# Mutating an antibody Fv against a Paraburkholderia nickel-binding protein

The target is a nickel-binding protein from Paraburkholderia, or possibly one domain of it. The site combines an acidic helical face with neighbouring strands and loops.

Target sequence: MSYVVVERSFPTPQSDADLSVVEDRLAACSDLHGIVWKRSVVSIDRMHMICEYEAPDAETVRKVQREGSSVFDHIWSGDVIES

Starting Fv: VH: QVQLQESGPGLVKPSETLSLTCTVSGGPVLSLGYYLGWIRQPPGKGLEWIGSIYLSGRTVYNPSLKSRVTISVDTSKNQFSLKMNSMTAADTAVYYCARLLRKKIRRPGGDPGDNRSYWGQGTLVTVSS VL: QSALTQPPSVSGAPGQRVAISCTGSSAYIGRNYLLHWYQQLPRTAPKLLIYGSSNRPSGVPDRFSGSQSGTSASLVITGLQPEDEADYFCQSLRRSSSLSVFGTGTKVTVL

Predicted complex (target, then binder):
Amino acid sequence: MSYVVVERSFPTPQSDADLSVVEDRLAACSDLHGIVWKRSVVSIDRMHMICEYEAPDAETVRKVQREGSSVFDHIWSGDVIES
Amino acid sequence: QVQLQESGPGLVKPSETLSLTCTVSGGPVLSLGYYLGWIRQPPGKGLEWIGSIYLSGRTVYNPSLKSRVTISVDTSKNQFSLKMNSMTAADTAVYYCARLLRKKIRRPGGDPGDNRSYWGQGTLVTVSS
Amino acid sequence: QSALTQPPSVSGAPGQRVAISCTGSSAYIGRNYLLHWYQQLPRTAPKLLIYGSSNRPSGVPDRFSGSQSGTSASLVITGLQPEDEADYFCQSLRRSSSLSVFGTGTKVTVL
């Protein structure tokens, strides 16, 4: 299992409903591939978002994002450092 | 403060369809971090989740009930509804609508004050000829 | 057979500690699930007591605490008070699919 980060930029500010659609579109495919959502951070202007997952690897997350027609800029794996 | 209220018939004949409506006041019917659900409780027994509807419009149903349940939302009226076909005596229960926590939301400057559930008072539905 | 099992009842004297378990297979509880606890006072609707296994909503006394290890979760009430006499339910919510199930329920009796 890896900790995977997805970076997203949107052409317009995203409402709560817009963000919910992205999440739900990904839900079934994520479940099938063993991807667990952990946390998301949305910028104050609603134009940028970081989503964090536990997943088999970053390529699995990339596949699911593409299958769900999700907007993303970068997808990468990393270690978690927290206080 | 968000409040929920169930409305609909208290008596349903066997084989007929139950229709219930939940009216939400004090806030939007759908919001991020929450989902809307229907839960029932037979007298003296436990809670059974019937199904849910999300801000995206997606519905999810209890597999044991899925074939006869439909949940919908009308955002213009700030309401959501339950339709359950083919009622039997085993469906006699108190039916609750609820706005339930799906995800923790945090904002700068501390924890949000609204990480709680909101339930209607419940409505008894009796299935009897 | 219920997907999430709780003891049917627990009891304690005022001031004592009681614990309520919530267990099931990995198909219903675990890392892919959020776990919540609800308190249902007599003849009332349930109220969220613990969310995400261990977090207390504002207004819930700190004598209520929750924990989870794998497919087993626990709600603990310390300093038991007469008003804690109620039914308690766990709920498991699949993070991705949002399928949900409630535990079998536990009646807490204050002696």

HC and LC mark the binder's heavy and light chains, each numbered sequentially; residues without a prefix belong to the target. All structures and outcomes come from computational prediction, with no laboratory measurement behind them. Each round mutates the current lead, initially the starting Fv, and is compared with it.

## Round 1: tyrosine in place of HC Arg58, threonine in place of HC Arg102

Both arginines form salt bridges with Asp24, and HC Arg102 also pairs with Glu23. Built from the current lead, the variant is predicted to be the weaker binder. It cannot be placed reliably, but losing two positive charges beside an acidic helix is a plausible cause.

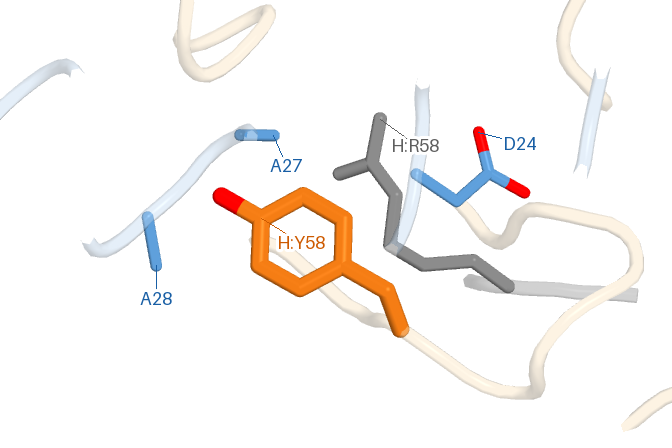
Tyrosine (new, orange) in place of HC Arg58 (old, gray), with target Asp24, Ala27 and Ala28 (blue). Dashes in these pictures mark polar contacts in a single prediction; the description keeps to bonds found in a majority of the models.

## Round 2: arginine in place of HC Leu32, glutamine in place of HC Leu55

Both leucines rest against Asp16, and HC Leu55 also covers Ala17 and Ser20. In this model, the mutations appear to leave the Fv far worse at binding. Its position becomes uncertain, perhaps because this patch needs nonpolar packing.

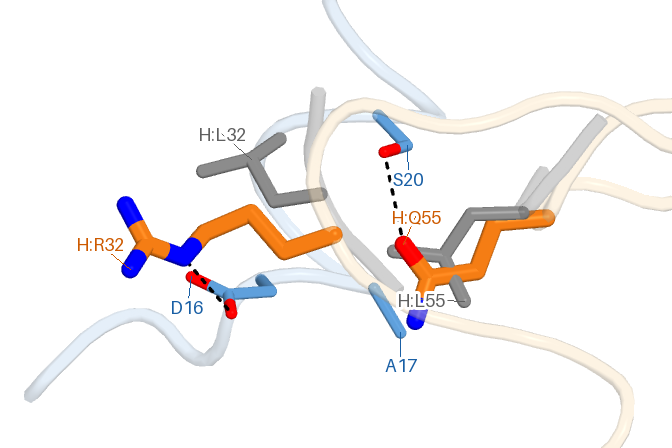
Glutamine in place of HC Leu55 and arginine in place of HC Leu32, with Asp16, Ala17 and Ser20.

## Round 3: histidine in place of HC Tyr34, glutamine in place of LC Asn32

HC Tyr34 has no stable target contact, and LC Asn32 grazes Val36. Were the binder to take on both mutations, the predicted result would be improved binding. The longer glutamine also brushes Asp31 and Gly34, which may help, though the noncontacting histidine could contribute. Both are carried forward.

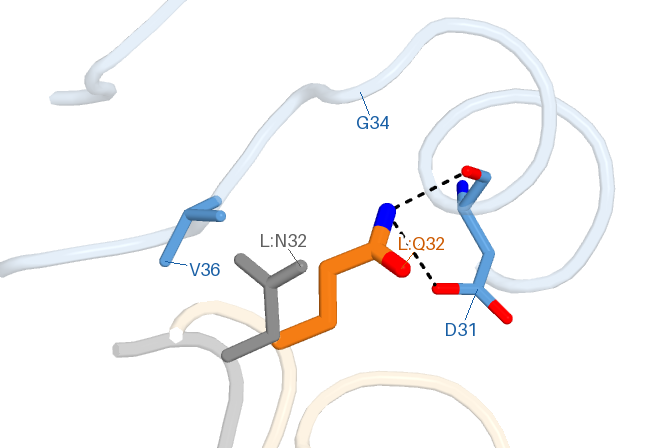
Glutamine in place of LC Asn32, with Asp31, Gly34 and Val36.

## Round 4: tyrosine in place of HC His34, leucine in place of HC Tyr54, glutamate in place of LC Arg31, asparagine in place of LC Gln32

Here LC Arg31 lies against Val36, LC Gln32 makes its light contacts, and neither HC residue engages the target. The variant shows reduced predicted binding. The glutamate approaches Glu54, suggesting repulsion, and HC salt bridges to Glu23 and Asp24 disappear.

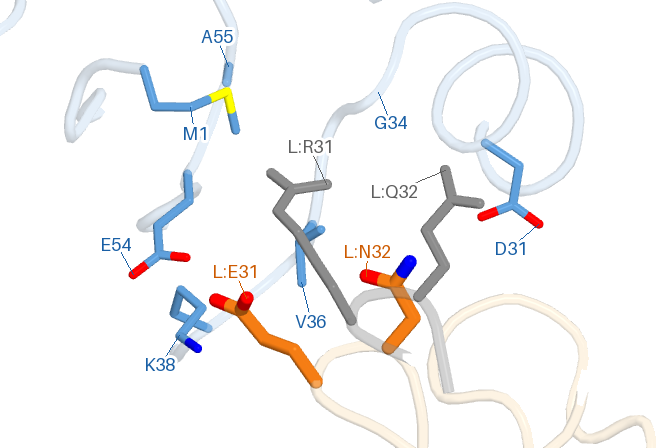
Glutamate in place of LC Arg31 and asparagine in place of LC Gln32, with Asp31, Val36, Lys38 and Glu54.

## Round 5: leucine in place of HC Tyr54, tyrosine in place of HC Lys103

HC Tyr54 makes no lasting contact, while HC Lys103 pairs with Glu23 and leans on Trp37. The predicted binding outcome is a gain. HC Tyr103 keeps the Trp37 contact and HC Leu54 grazes Asp24; aromatic packing may outweigh the salt bridges lost here and nearby. Both mutations are kept.

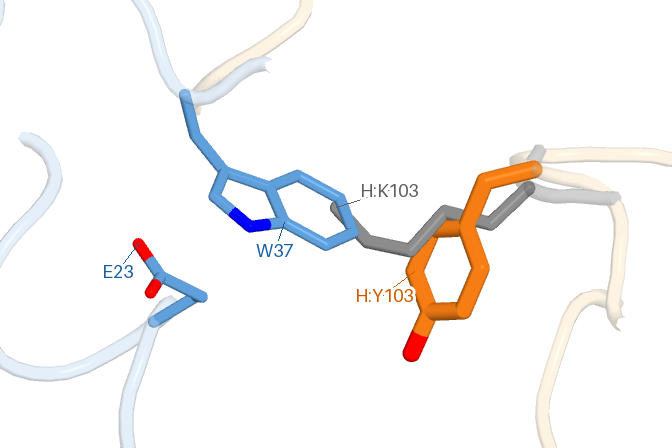
Tyrosine in place of HC Lys103, with Glu23 and Trp37.

## Round 6: lysine in place of HC Tyr103, serine in place of HC Pro112, threonine in place of LC Arg31, asparagine in place of LC Gln32

HC Tyr103 meets Trp37, LC Arg31 pairs with Glu54, and LC Gln32 skims Asp31 and Gly34 through Val36; the proline lacks contacts. The variant probably binds worse, by prediction. Lysine regains Glu23, but threonine gives up the Glu54 salt bridge and asparagine reaches less far, possibly loosening the LC's hold.

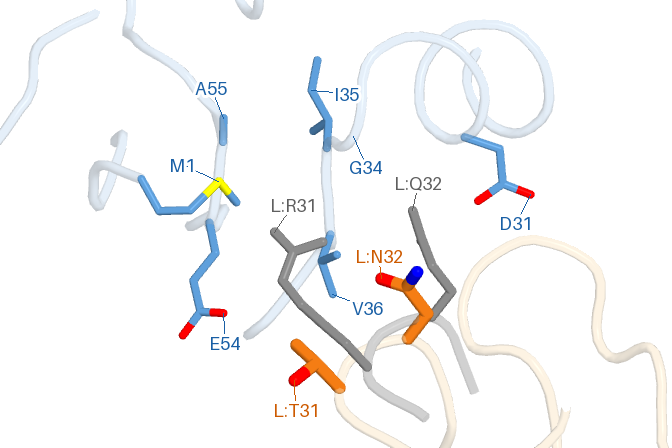
Threonine in place of LC Arg31 and asparagine in place of LC Gln32, with Asp31, Val36 and Glu54.

## Round 7: glycine in place of HC Tyr103, asparagine in place of LC Gln32

The tyrosine sits against Trp37, and the glutamine skims the patch around Gly34. This variant is predicted to be a far weaker binder than the current lead. Asparagine only grazes Val36, as in milder losses, so glycine's failure to cover Trp37 is the likelier cause.

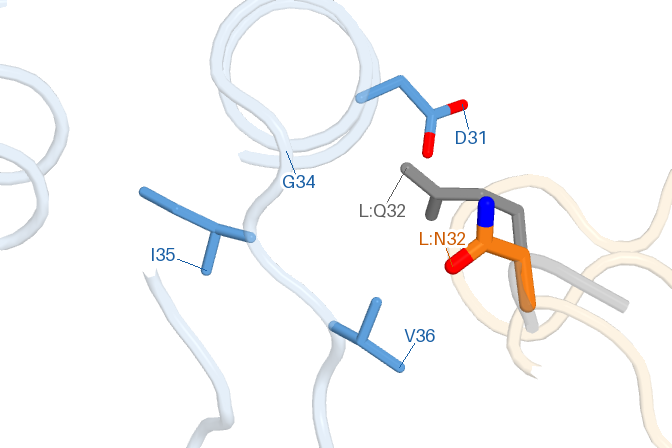
Asparagine in place of LC Gln32, with Asp31, Gly34, Ile35 and Val36.

## Round 8: isoleucine in place of HC Leu32, leucine in place of HC Tyr103, serine in place of HC Arg106, tyrosine in place of LC Ser96

HC Leu32 touches Asp16, HC Tyr103 touches Trp37, and HC Arg106 lies near Arg39. LC Ser96 meets Ala27 and hydrogen-bonds to Asp31. In this model, the mutations appear to worsen binding. Isoleucine and leucine keep their packing partners, serine removes a like-charge approach, and LC Tyr96 bonds to the Ile35 and Trp37 backbone. Losing the Asp31 hydrogen bond or the ring of HC Tyr103 may offset these gains.

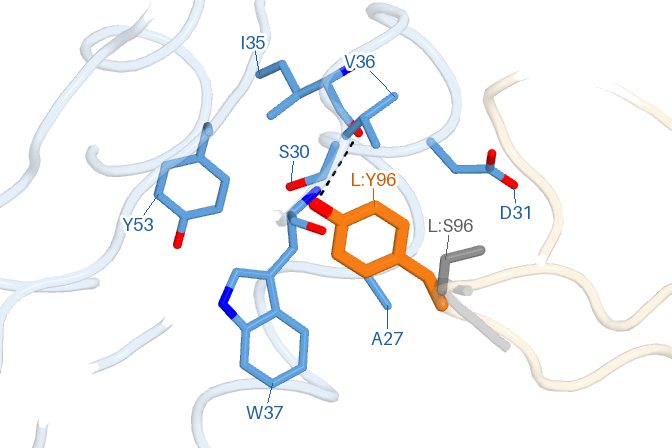
Tyrosine in place of LC Ser96, with Ala27, Ser30, Asp31, Ile35 and Trp37.

## Round 9: glycine in place of HC Tyr35, asparagine in place of HC Arg116, lysine in place of LC Tyr28, tyrosine in place of LC Leu34

None of the replaced residues steadily contacts the target. Were the binder to adopt all four mutations, binding would be expected to improve. Only LC Tyr34 reaches the target, brushing Trp37, while HC salt bridges rearrange, so the effect may be indirect. All four join the current lead.

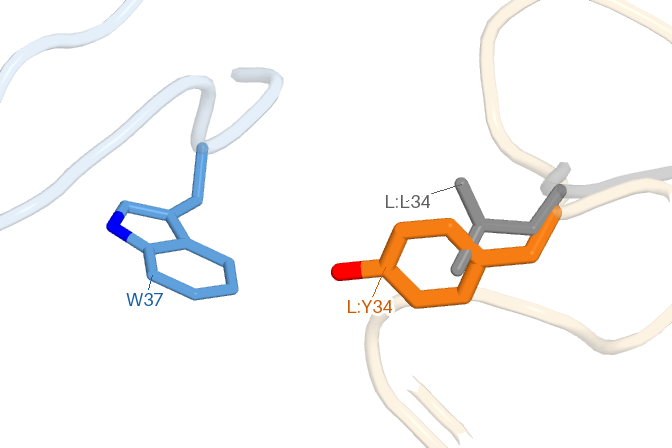
Tyrosine in place of LC Leu34, with Trp37.

## Round 10: methionine in place of HC Leu55, asparagine in place of LC Tyr34

HC Leu55 covers Asp16, Ala17 and Ser20, and LC Tyr34 brushes Trp37. The variant shows essentially unchanged predicted binding and is not kept. Methionine, similarly nonpolar, covers the same patch, and the faint contact that asparagine loses seems dispensable.

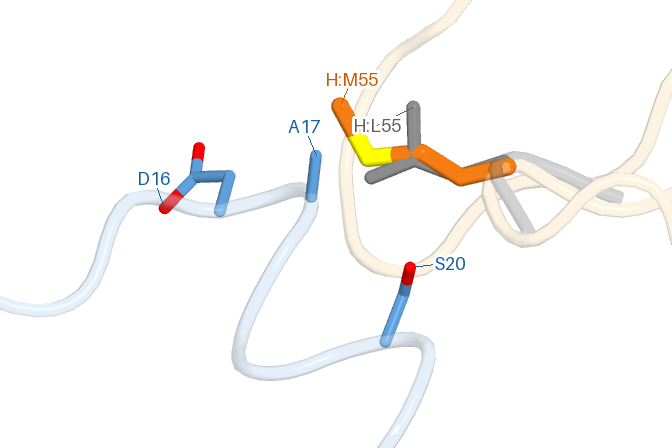
Methionine in place of HC Leu55, with Asp16, Ala17 and Ser20.

## Round 11: tryptophan in place of HC Leu32, aspartate in place of HC Tyr103, serine in place of HC Arg107, glycine in place of LC Ser96

HC Leu32 touches Asp16 and Ser20, HC Tyr103 holds Glu23 and Trp37, HC Arg107 pairs with Asp16, and LC Ser96 meets Ala27 and Asp31. The computed binding outcome is a large loss. No dependable complex emerges; repulsion between aspartate and Glu23, crowding by tryptophan and lost polar contacts are all candidates.

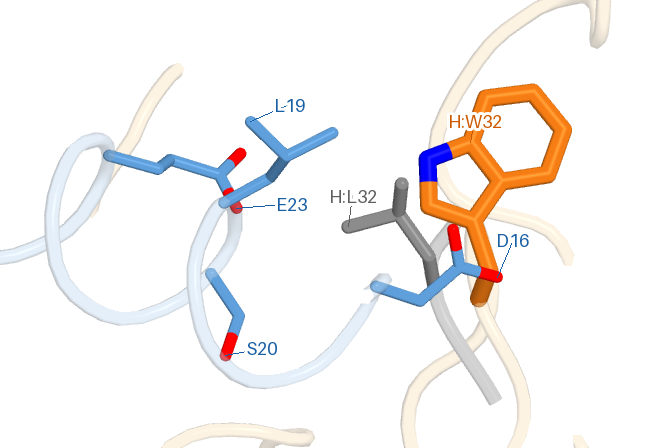
Tryptophan in place of HC Leu32, laid onto the earlier pose, with Asp16, Leu19, Ser20 and Glu23.

## Round 12: alanine in place of HC Leu55, tyrosine in place of HC Arg107

HC Leu55 covers Asp16, Ala17 and Ser20, while HC Arg107 pairs with Asp16 near Arg46. The modelled variant probably binds worse. Alanine scarcely reaches Ala17 and Ser20, and tyrosine finds no steady partner, so both may release this end of the helix.

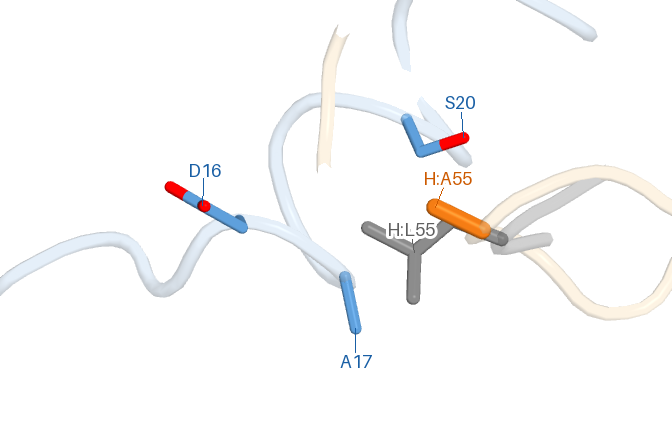
Alanine in place of HC Leu55, with Asp16, Ala17 and Ser20.

## Round 13: glutamate in place of HC Ser56, isoleucine in place of HC Tyr103

HC Ser56 touches Ser20 and hydrogen-bonds to Asp24; HC Tyr103 does likewise with Trp37 and Glu23. The variant is predicted to be much the weaker binder. Glutamate bonds to Ser20 but presses its charge against Asp24, and isoleucine keeps only Trp37. Both plausibly contribute.

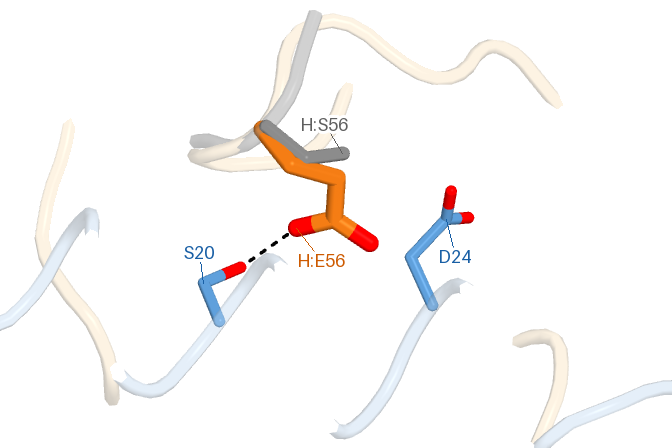
Glutamate in place of HC Ser56, with Ser20 and Asp24.

## Round 14: serine in place of HC Leu36, valine in place of HC Ile105

Neither original residue has a stable target contact. In this model, the mutations appear to leave the Fv better at binding, and both are retained. The new residues also lack contacts, so the interface does not explain the gain.

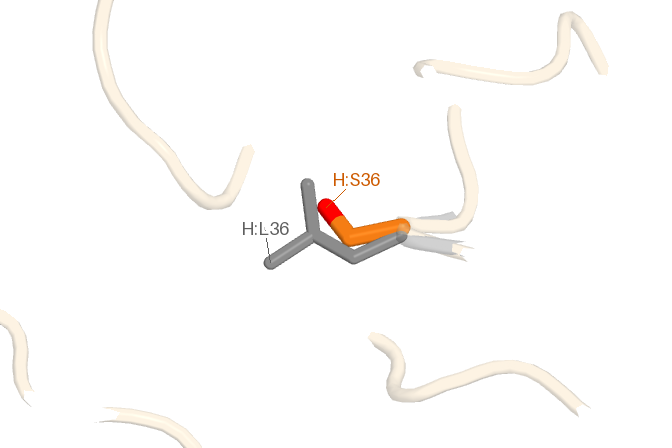
Serine in place of HC Leu36, with no target residue nearby.

## Round 15: glycine in place of HC Lys104, serine in place of HC Asp111

Both positions lie in the third HC binding loop without engaging the target. Were the binder to take these mutations, the predicted result would be a large loss of binding. Neither replacement makes contact, but HC Arg107 loses its Asp16 salt bridge, suggesting an altered loop shape.

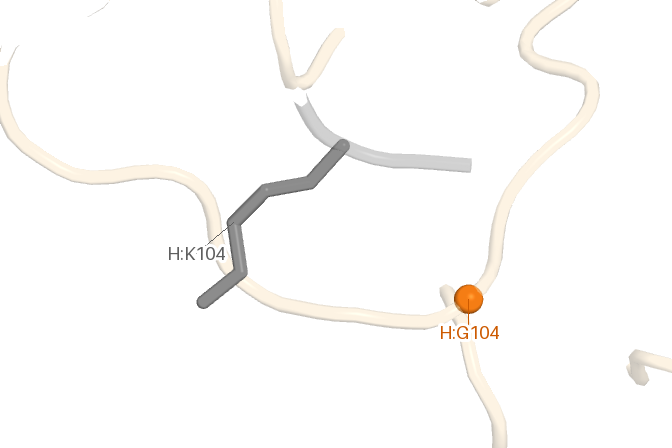
Glycine in place of HC Lys104, with the old binder laid onto the new pose and no target residue nearby.

## Round 16: glutamine in place of HC Arg58, isoleucine in place of LC Ser96

HC Arg58 rests on Asp24, and LC Ser96 touches Ala27 and bonds to Asp31. The variant shows reduced computed binding. Glutamine only grazes Asp24, while isoleucine, lacking a hydroxyl, lies against Glu23, Ala27 and Trp37. It may displace HC Arg102 and HC Tyr103, which both lose Glu23.

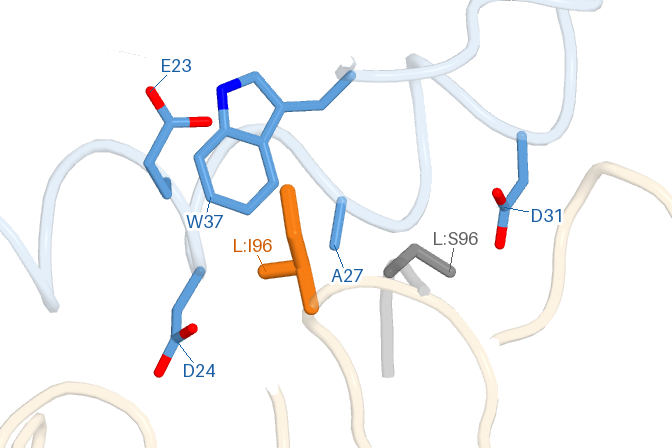
Isoleucine in place of LC Ser96, with Glu23, Ala27, Asp31 and Trp37.

## Round 17: threonine in place of HC Arg102, tryptophan in place of HC Tyr103

Both original residues engage Glu23, and the tyrosine also meets Trp37. Against the current lead, the predicted outcome is a large loss. Tryptophan spans Ser20, Glu23 and Trp37, but threonine makes no contact. Packing apparently cannot replace the salt bridge and hydrogen bond to Glu23.

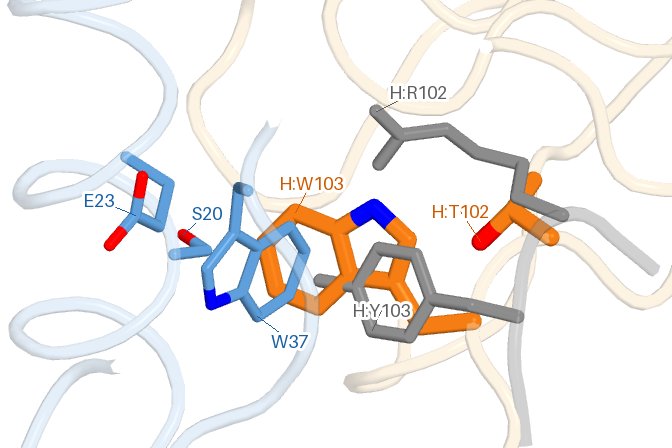
Tryptophan in place of HC Tyr103 and threonine in place of HC Arg102, with Ser20, Glu23 and Trp37.

## The combined mutations

The best design comes from round 14 and also carries the mutations of rounds 3, 5 and 9. It is confidently placed and predicted to bind far better than the starting Fv.

Final Fv: VH: QVQLQESGPGLVKPSETLSLTCTVSGGPVLSLGHGSGWIRQPPGKGLEWIGSILLSGRTVYNPSLKSRVTISVDTSKNQFSLKMNSMTAADTAVYYCARLLRYKVRRPGGDPGDNNSYWGQGTLVTVSS VL: QSALTQPPSVSGAPGQRVAISCTGSSAKIGRQYYLHWYQQLPRTAPKLLIYGSSNRPSGVPDRFSGSQSGTSASLVITGLQPEDEADYFCQSLRRSSSLSVFGTGTKVTVL

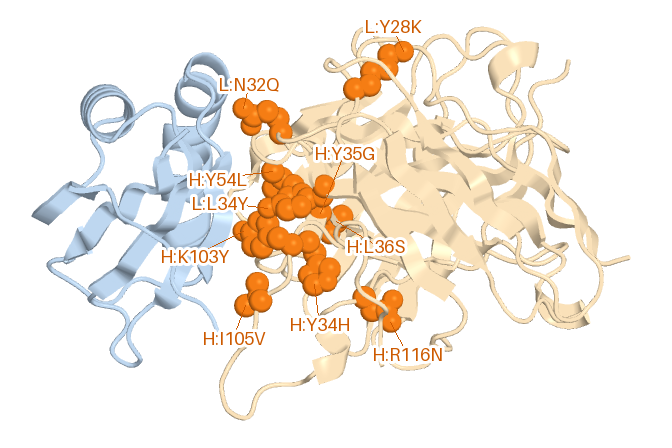
The final complex, with the target pale blue, the binder pale orange and mutated side chains as orange spheres.

The predictions favor positive charges facing the target's acids: HC Arg107 at Asp16, HC Arg102 at Glu23, HC Arg58 at Asp24, LC Arg94 at Asp31 and LC Arg31 at Glu54. They also favor medium nonpolar side chains near Asp16 and Ser20 (HC Leu32, and leucine or methionine at HC position 55), small hydrogen-bonding residues at HC Ser56 and LC Ser96, and HC Tyr103 linking Trp37 with Glu23.

They disfavor acidic residues facing this site, bulky replacements for those serines, and glycine at HC position 103 or 104. Because every round combines mutations, each single-position preference remains an inference.